The target is a recombinase family protein from Oceanobacillus.

Target sequence: MNIKKPRTGLLYTQRTIQPVENIVNIEDRIERFLKISNIKRLKTFSDIGYSNLMRPGLNELLKYLANTEENIDIVVVYSFDRLEREKRRINFVMPRLKKSVEDVIYIKNFPDRSEIYEEIREGSEISYFL

Starting minibinder sequence: EMDVYDLFWMILDAIEDDLDEAEKYAKQVAEREKKPGGLTKFEIEFFKDLIKYYEEVKKRKENQ

Backbone model:
Amino acid sequence: MNIKKPRTGLLYTQRTIQPVENIVNIEDRIERFLKISNIKRLKTFSDIGYSNLMRPGLNELLKYLANTEENIDIVVVYSFDRLEREKRRINFVMPRLKKSVEDVIYIKNFPDRSEIYEEIREGSEISYFL
Amino acid sequence: EMDVYDLFWMILDAIEDDLDEAEKYAKQVAEREKKPGGLTKFEIEFFKDLIKYYEEVKKRKENQ
């Protein structure tokens, strides 16, 4: 009976507007990933769409990290879109997140495989295909 | 009043394409920093990273 302590995590999702069935399927797959990875999700922050001026969900994630006294081990990032602007923002934010948390995982939405993932320790990105 | 994190994103979005626009938003962040309690420690460090990136791009473009 050696139960590994779950890592405490935050979830950030960014996506386009989609049919409810697709959203539910994506959310179910994310939940399964969190369970398999032994991650206790404390809070979810979300953004929908592509506004250049507004990322309220990401803003709230960063404010939460800056103000929380809770230990946060990991941030899980799901981004549906692969626009260059979104990659630039995430790539700029990633080093700051890694300074604040142990791990950051980036999950991509690919149509064929949802349970294959790689974990790269200590400030590395991890791609997990849903 | 605009969320300072939105100003950060406007700076970042403009850095590679329009340094004058990036500087415009950076000046707005700097004005908030002058106010007592204007930026948290995290926000100050984030802004420093943005300014470092801005300067790197500016230097690269001056050398082309």

Every structure here is a computed model, and every effect on binding is predicted from those models rather than measured.

Step 1 is D3Y, which is thought to leave the binder far less able to bind the target. The binder's D3 sits in a loop and forms a salt bridge with target K63, although it also lies near the like charge of target E60. Tyrosine only grazes K63, and binder F42 loses contact with target R96. The salt bridge seems to be worth more than any relief from repulsion. The starting design remains the incumbent, the best design so far.

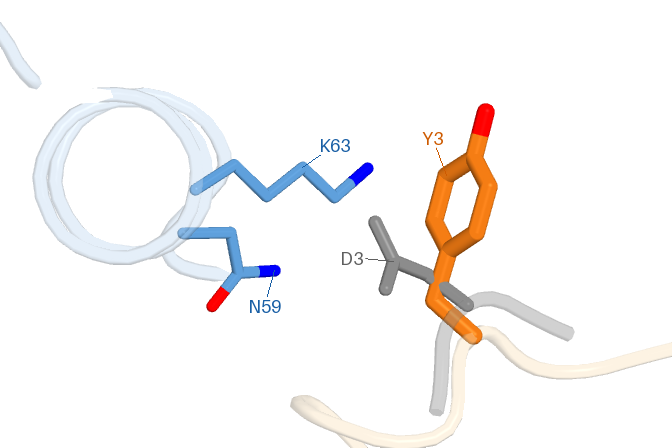
D3Y beside target N59 and K63, with the old side chain in gray, the new one in orange and target residues in blue. These views use one predicted model apiece and draw its polar contacts as dashes; the description keeps to bonds found in a majority of the models.

Step 2 pairs D6N with Y25L. The short version: likely no real change in binding. In the binder's first helix, D6 hydrogen-bonds to target N59. Asparagine, nearly the same shape, keeps that bond and adds contact with target M54, so the negative charge appears dispensable. Position 25, in the second helix, has no steady contact with the target before or after. Neither mutation is kept.

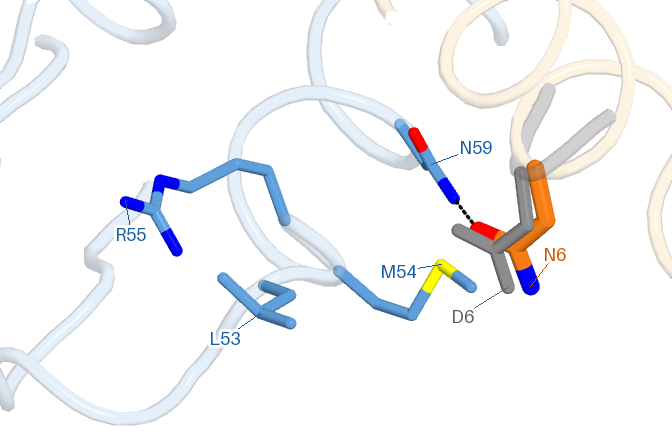
D6N with target L53, M54, R55 and N59.

Step 3 combines D17G and F46D, and its predicted affinity comes out behind the incumbent's. In the binder's third helix, F46 rests against target F92, V93 and R96. Aspartate still touches F92 and forms a salt bridge with R96, but it gives up V93, and binder D49 loses its own bridge to R96. Hydrophobic contact may thus be spent merely to relocate a charge pair. Glycine could share the blame, since it removes a faint contact with target R88 and tends to loosen helices.

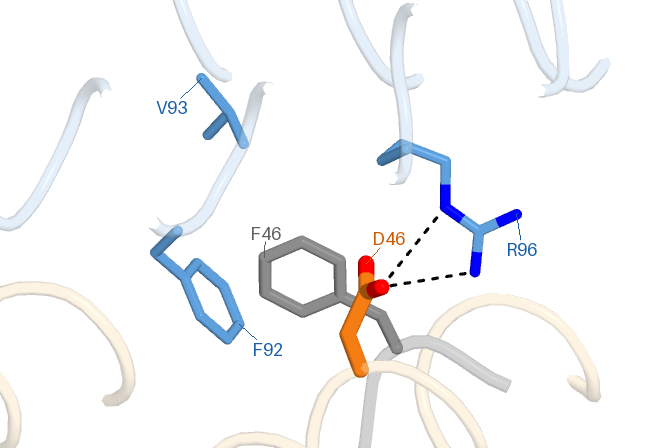
F46D with target F92, V93 and R96.

Step 4 makes F42E and D49F, and per the model, binding moves sharply downward. Both sites are in the third helix. Binder F42 lies against target L62, A66 and R96, while D49 touches target F92 and pairs with R96. The variant cannot be placed reliably on the target, so its contacts are unknown and neither mutation can be singled out.

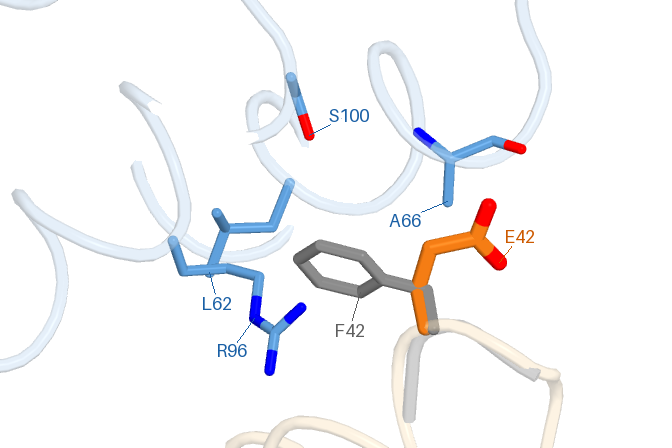
F42E, laid onto the earlier design's pose, with target L62, A66, R96 and S100.

Step 5, D6Y, is expected to leave the binder less able to bind. Tyrosine reaches target M54 but forfeits the hydrogen bond to target N59, and binder F42 parts from target R96. Asparagine also reaches M54 at no apparent cost, which points to the missing bond as a likely cause.

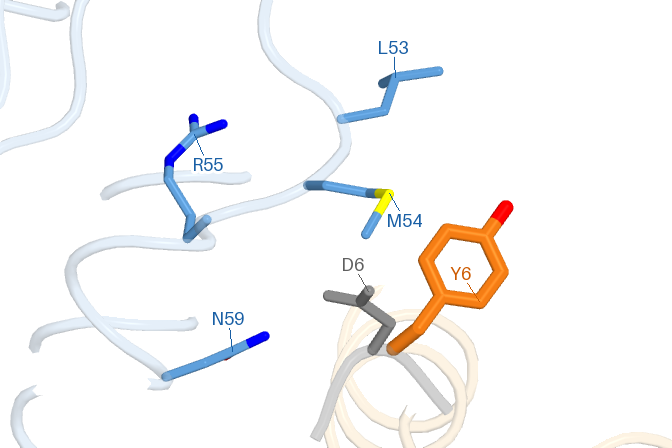
D6Y with target L53, M54, R55 and N59.

Step 6 is D6V, and in short, binding is likely worse. Valine makes the same trade as tyrosine, touching target M54 while dropping the bond to N59, and binder F42 again leaves target R96. When a small side chain and a large one fare alike, bulk alone is an unlikely explanation.

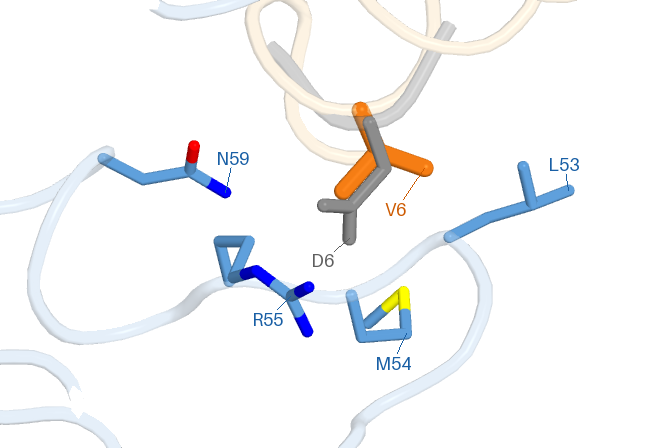
D6V with target L53, M54, R55 and N59.

Step 7 brings L12M and D13S into the first helix, and the computed affinity comes out ahead of the incumbent's. Methionine retains leucine's contacts with target R88, R89 and F92, and a backbone hydrogen bond to R88 appears. Serine gives up aspartate's contact with target R85 and its salt bridge to R89, settling against target L53 instead. Binder W9 and M10 also pick up target L53 and M54, respectively. A closer fit of the helix may outweigh the lost charge pair, though the credit cannot be divided between the mutations. Both are carried forward in the new incumbent.

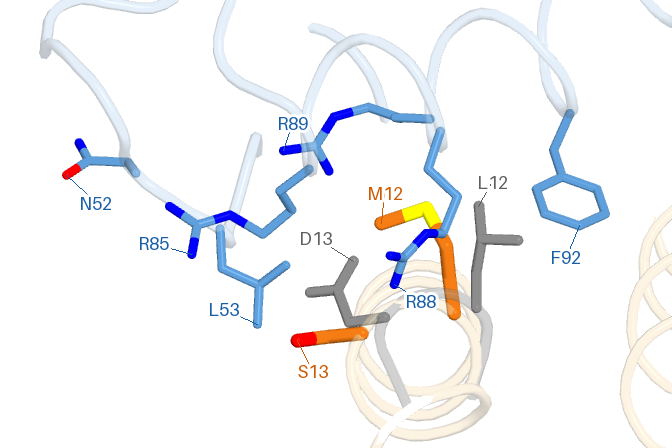
L12M and D13S with target N52, L53, R85, R88, R89 and F92.

Step 8 introduces D3P and F42I, and modelled binding falls far below the incumbent's. No dependable bound arrangement emerges. Proline cannot supply D3's salt bridge to target K63, and the branched isoleucine may fit poorly where F42 meets target L62, A66 and R96. The first idea agrees with step 1, but either mutation could be responsible.

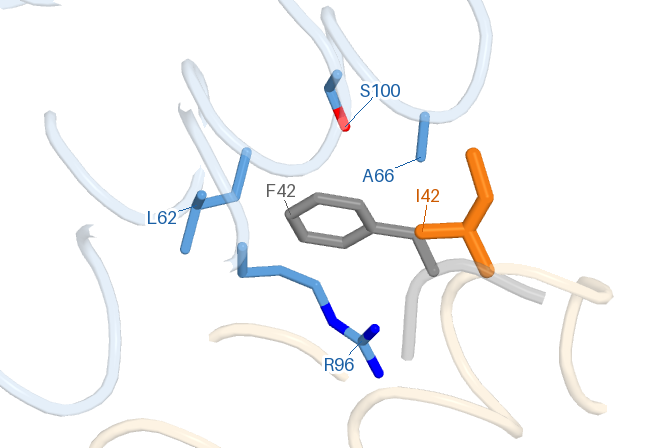
F42I with target L62, A66, R96 and S100.

Step 9, P36E with F42D, is thought to leave the binder about as able to bind as before. Binder position 36 is in a loop and makes no lasting target contact either way. Aspartate at 42 keeps only target A66, losing L62 and R96. Several hydrophobic contacts elsewhere also vanish, while binder D6 gains a hydrogen bond to the backbone of target R55. That gain may compensate, or the ring at 42 may matter less than its contacts suggest. The incumbent stays.

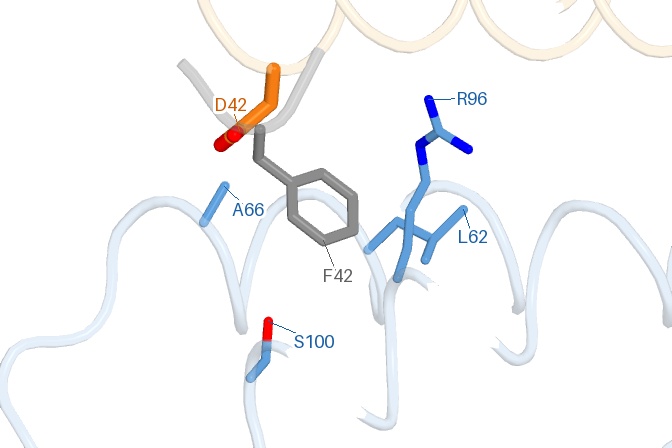
F42D with target L62, A66, R96 and S100.

Step 10 is W9Q. The short version: likely worse binding. From the first helix, W9 spreads across target L53, L58, L62, R89 and V93 and hydrogen-bonds to N59. Glutamine bonds to both N59 and R89 but loses the leucines and the valine, and binder M12 lets go of target R88. New polar contacts, including a salt bridge from binder D49 to target K99, apparently cannot replace a broad ring on a hydrophobic patch.

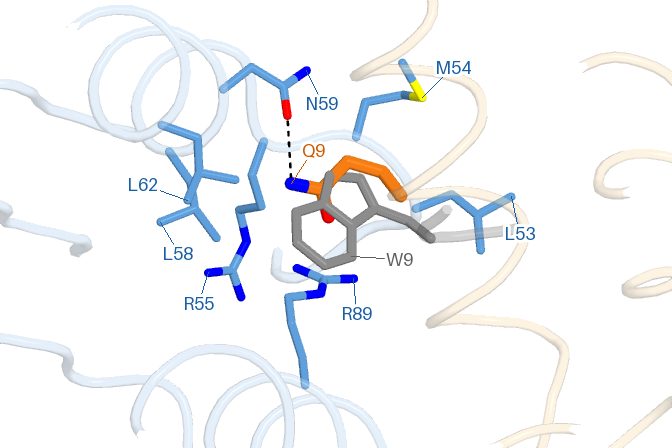
W9Q with target L53, M54, R55, L58, N59, L62 and R89.

Step 11 is F46L, whose predicted affinity, set against the incumbent, comes out ahead. Phenylalanine here touches target F92 and V93, whereas leucine touches only V93. Elsewhere, binder D3 gains target N59, binder D6 bonds to the backbone of target R55, and binder M10 takes over target L53 from W9 and S13. Binder F42 loses target L62. The local contacts do not explain the gain, but a smaller side chain may let the binder seat itself differently. F46L joins the incumbent.

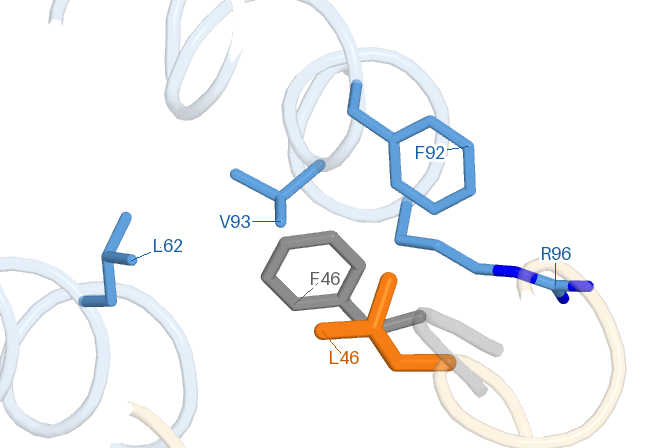
F46L with target L62, F92, V93 and R96.

Step 12 couples D6E with E45V, and per the model, binding moves steeply downward. By now binder D6 touches target M54 and hydrogen-bonds to both N59 and the R55 backbone, while E45, in the binder's third helix, forms a salt bridge with target R96. The variant has no trustworthy placement. Glutamate may be too long for the bonds that aspartate makes, and valine cannot form a salt bridge, but these effects cannot be separated.

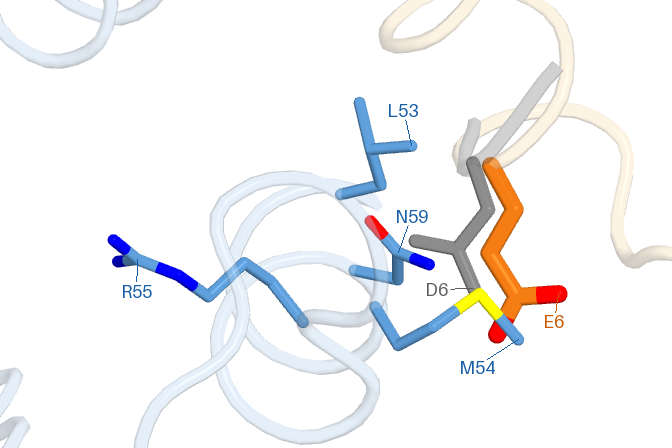
D6E with target L53, M54, R55 and N59.

Step 13, the reversion M12L, is predicted to leave the binder much less able to bind. In the incumbent, M12 lies against target R89 and F92, and leucine touches both plus R88. Binder S13 regains target L53, and binder F42 exchanges target L97 for L62. These contacts do not account for so large a drop. Still, this step isolates position 12 and indicates that methionine matters alongside S13 and L46, perhaps because its unbranched chain is more adaptable.

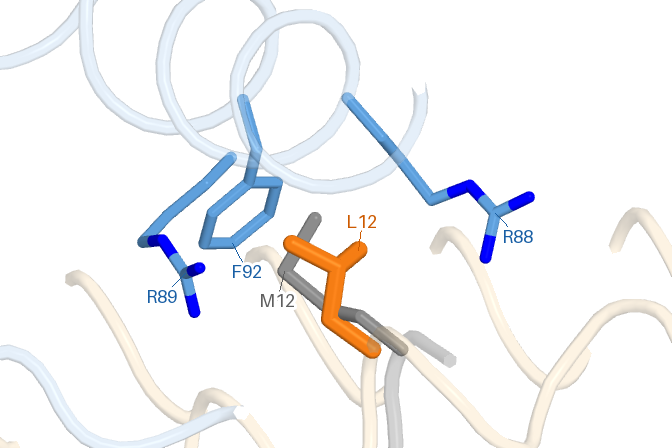
M12L with target R88, R89 and F92.

Step 14 is D6F, and in brief, binding is likely far worse. The model settles on no clear complex. Phenylalanine's side chain cannot reproduce the hydrogen bonds to target N59 and the R55 backbone. Together with the other variants at binder position 6, this suggests a site suited to a short polar side chain.

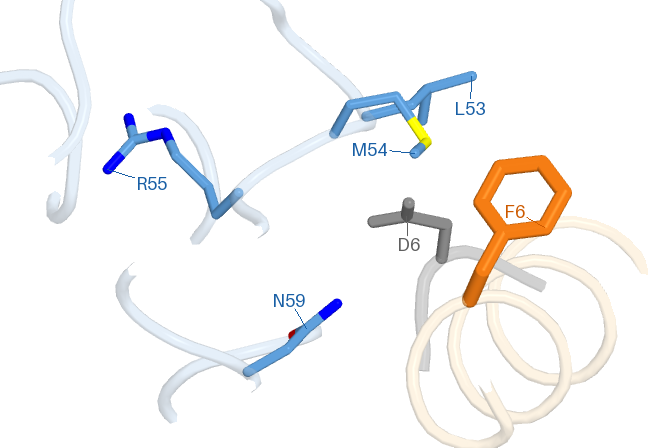
D6F with target L53, M54, R55 and N59.

Step 15 combines F42W and L46M, and the modelled affinity comes out far behind the incumbent's. Tryptophan keeps target A66 and R96, trades L97 for L62 and adds a hydrogen bond to S100. Methionine only brushes target F92, V93 and R96, where leucine sits against V93, and binder D3 loses target N59. The larger ring may prop the third helix away from the target, although methionine could be a poor fit in its own right.

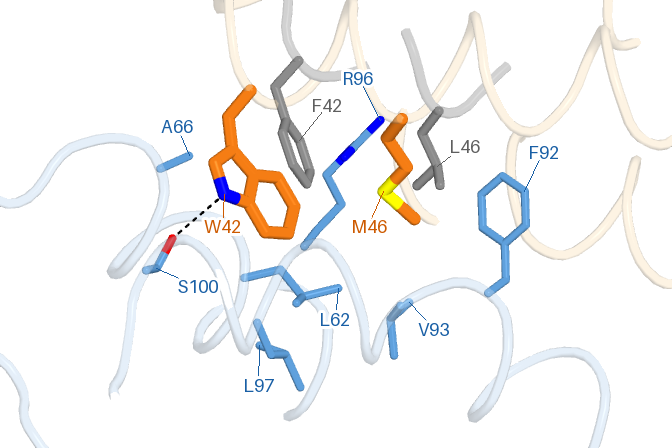
F42W and L46M with target L62, A66, F92, V93, R96, L97 and S100.

Step 16 is F42L, and per the model, binding moves upward. Phenylalanine touches target A66, R96 and L97, and leucine keeps only R96. Binder W9 also loses target L58 and V93, and binder E45 loses its salt bridge to R96. Such losses do not explain an improvement, though less bulk on the third helix may again ease the fit. The mutation is kept.

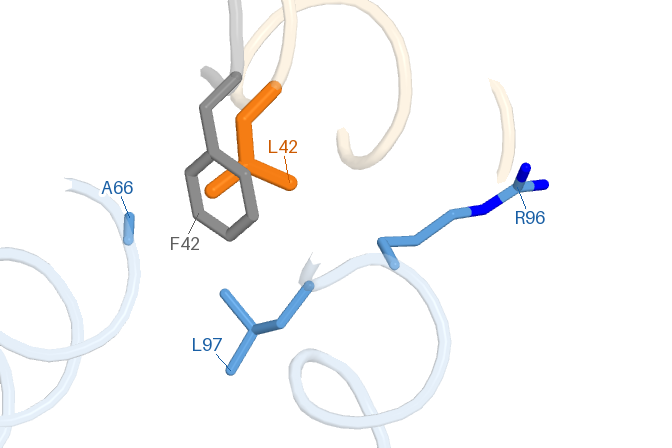
F42L with target A66, R96 and L97.

The best design overall therefore carries L12M, D13S, F42L and F46L. It is predicted to bind far better than the starting design, and its interface is modelled with confidence.

Final sequence: EMDVYDLFWMIMSAIEDDLDEAEKYAKQVAEREKKPGGLTKLEIELFKDLIKYYEEVKKRKENQ

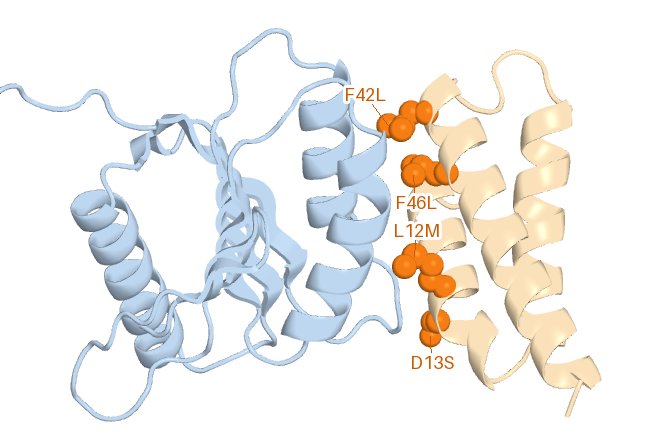
The whole final complex, with the target in pale blue, the binder in pale orange and the side chains that differ from the start as orange spheres.

Against this target, the predictions favor a binder anchored by its first helix and the loop before it. They favor aspartate at position 3 to pair with target K63, and a short hydrogen-bonding residue at 6 for target N59 and the R55 backbone, with aspartate retained and asparagine tolerated in the starting design. Tryptophan at 9 covers target L62 and R89 while bonding to N59. Methionine at 12 lies against target R88 and F92, accompanied by serine at 13 beside target L53. On the third helix, the preference is for leucine over phenylalanine at 42 and 46, which together meet target F92, V93 and R96, while binder D49 pairs with R96. Binder Y5, M10 and L50 add packing but are untested.

The predictions argue against tyrosine at binder position 3, aromatic or nonpolar side chains at 6, glutamine in place of the ring at 9, and a return to leucine at 12. Tryptophan, isoleucine or glutamate at 42 and aspartate or methionine at 46 also deserve caution, although each appears only alongside another mutation. On the third helix, medium-sized hydrophobic side chains are favored even where a larger ring touches more of the target.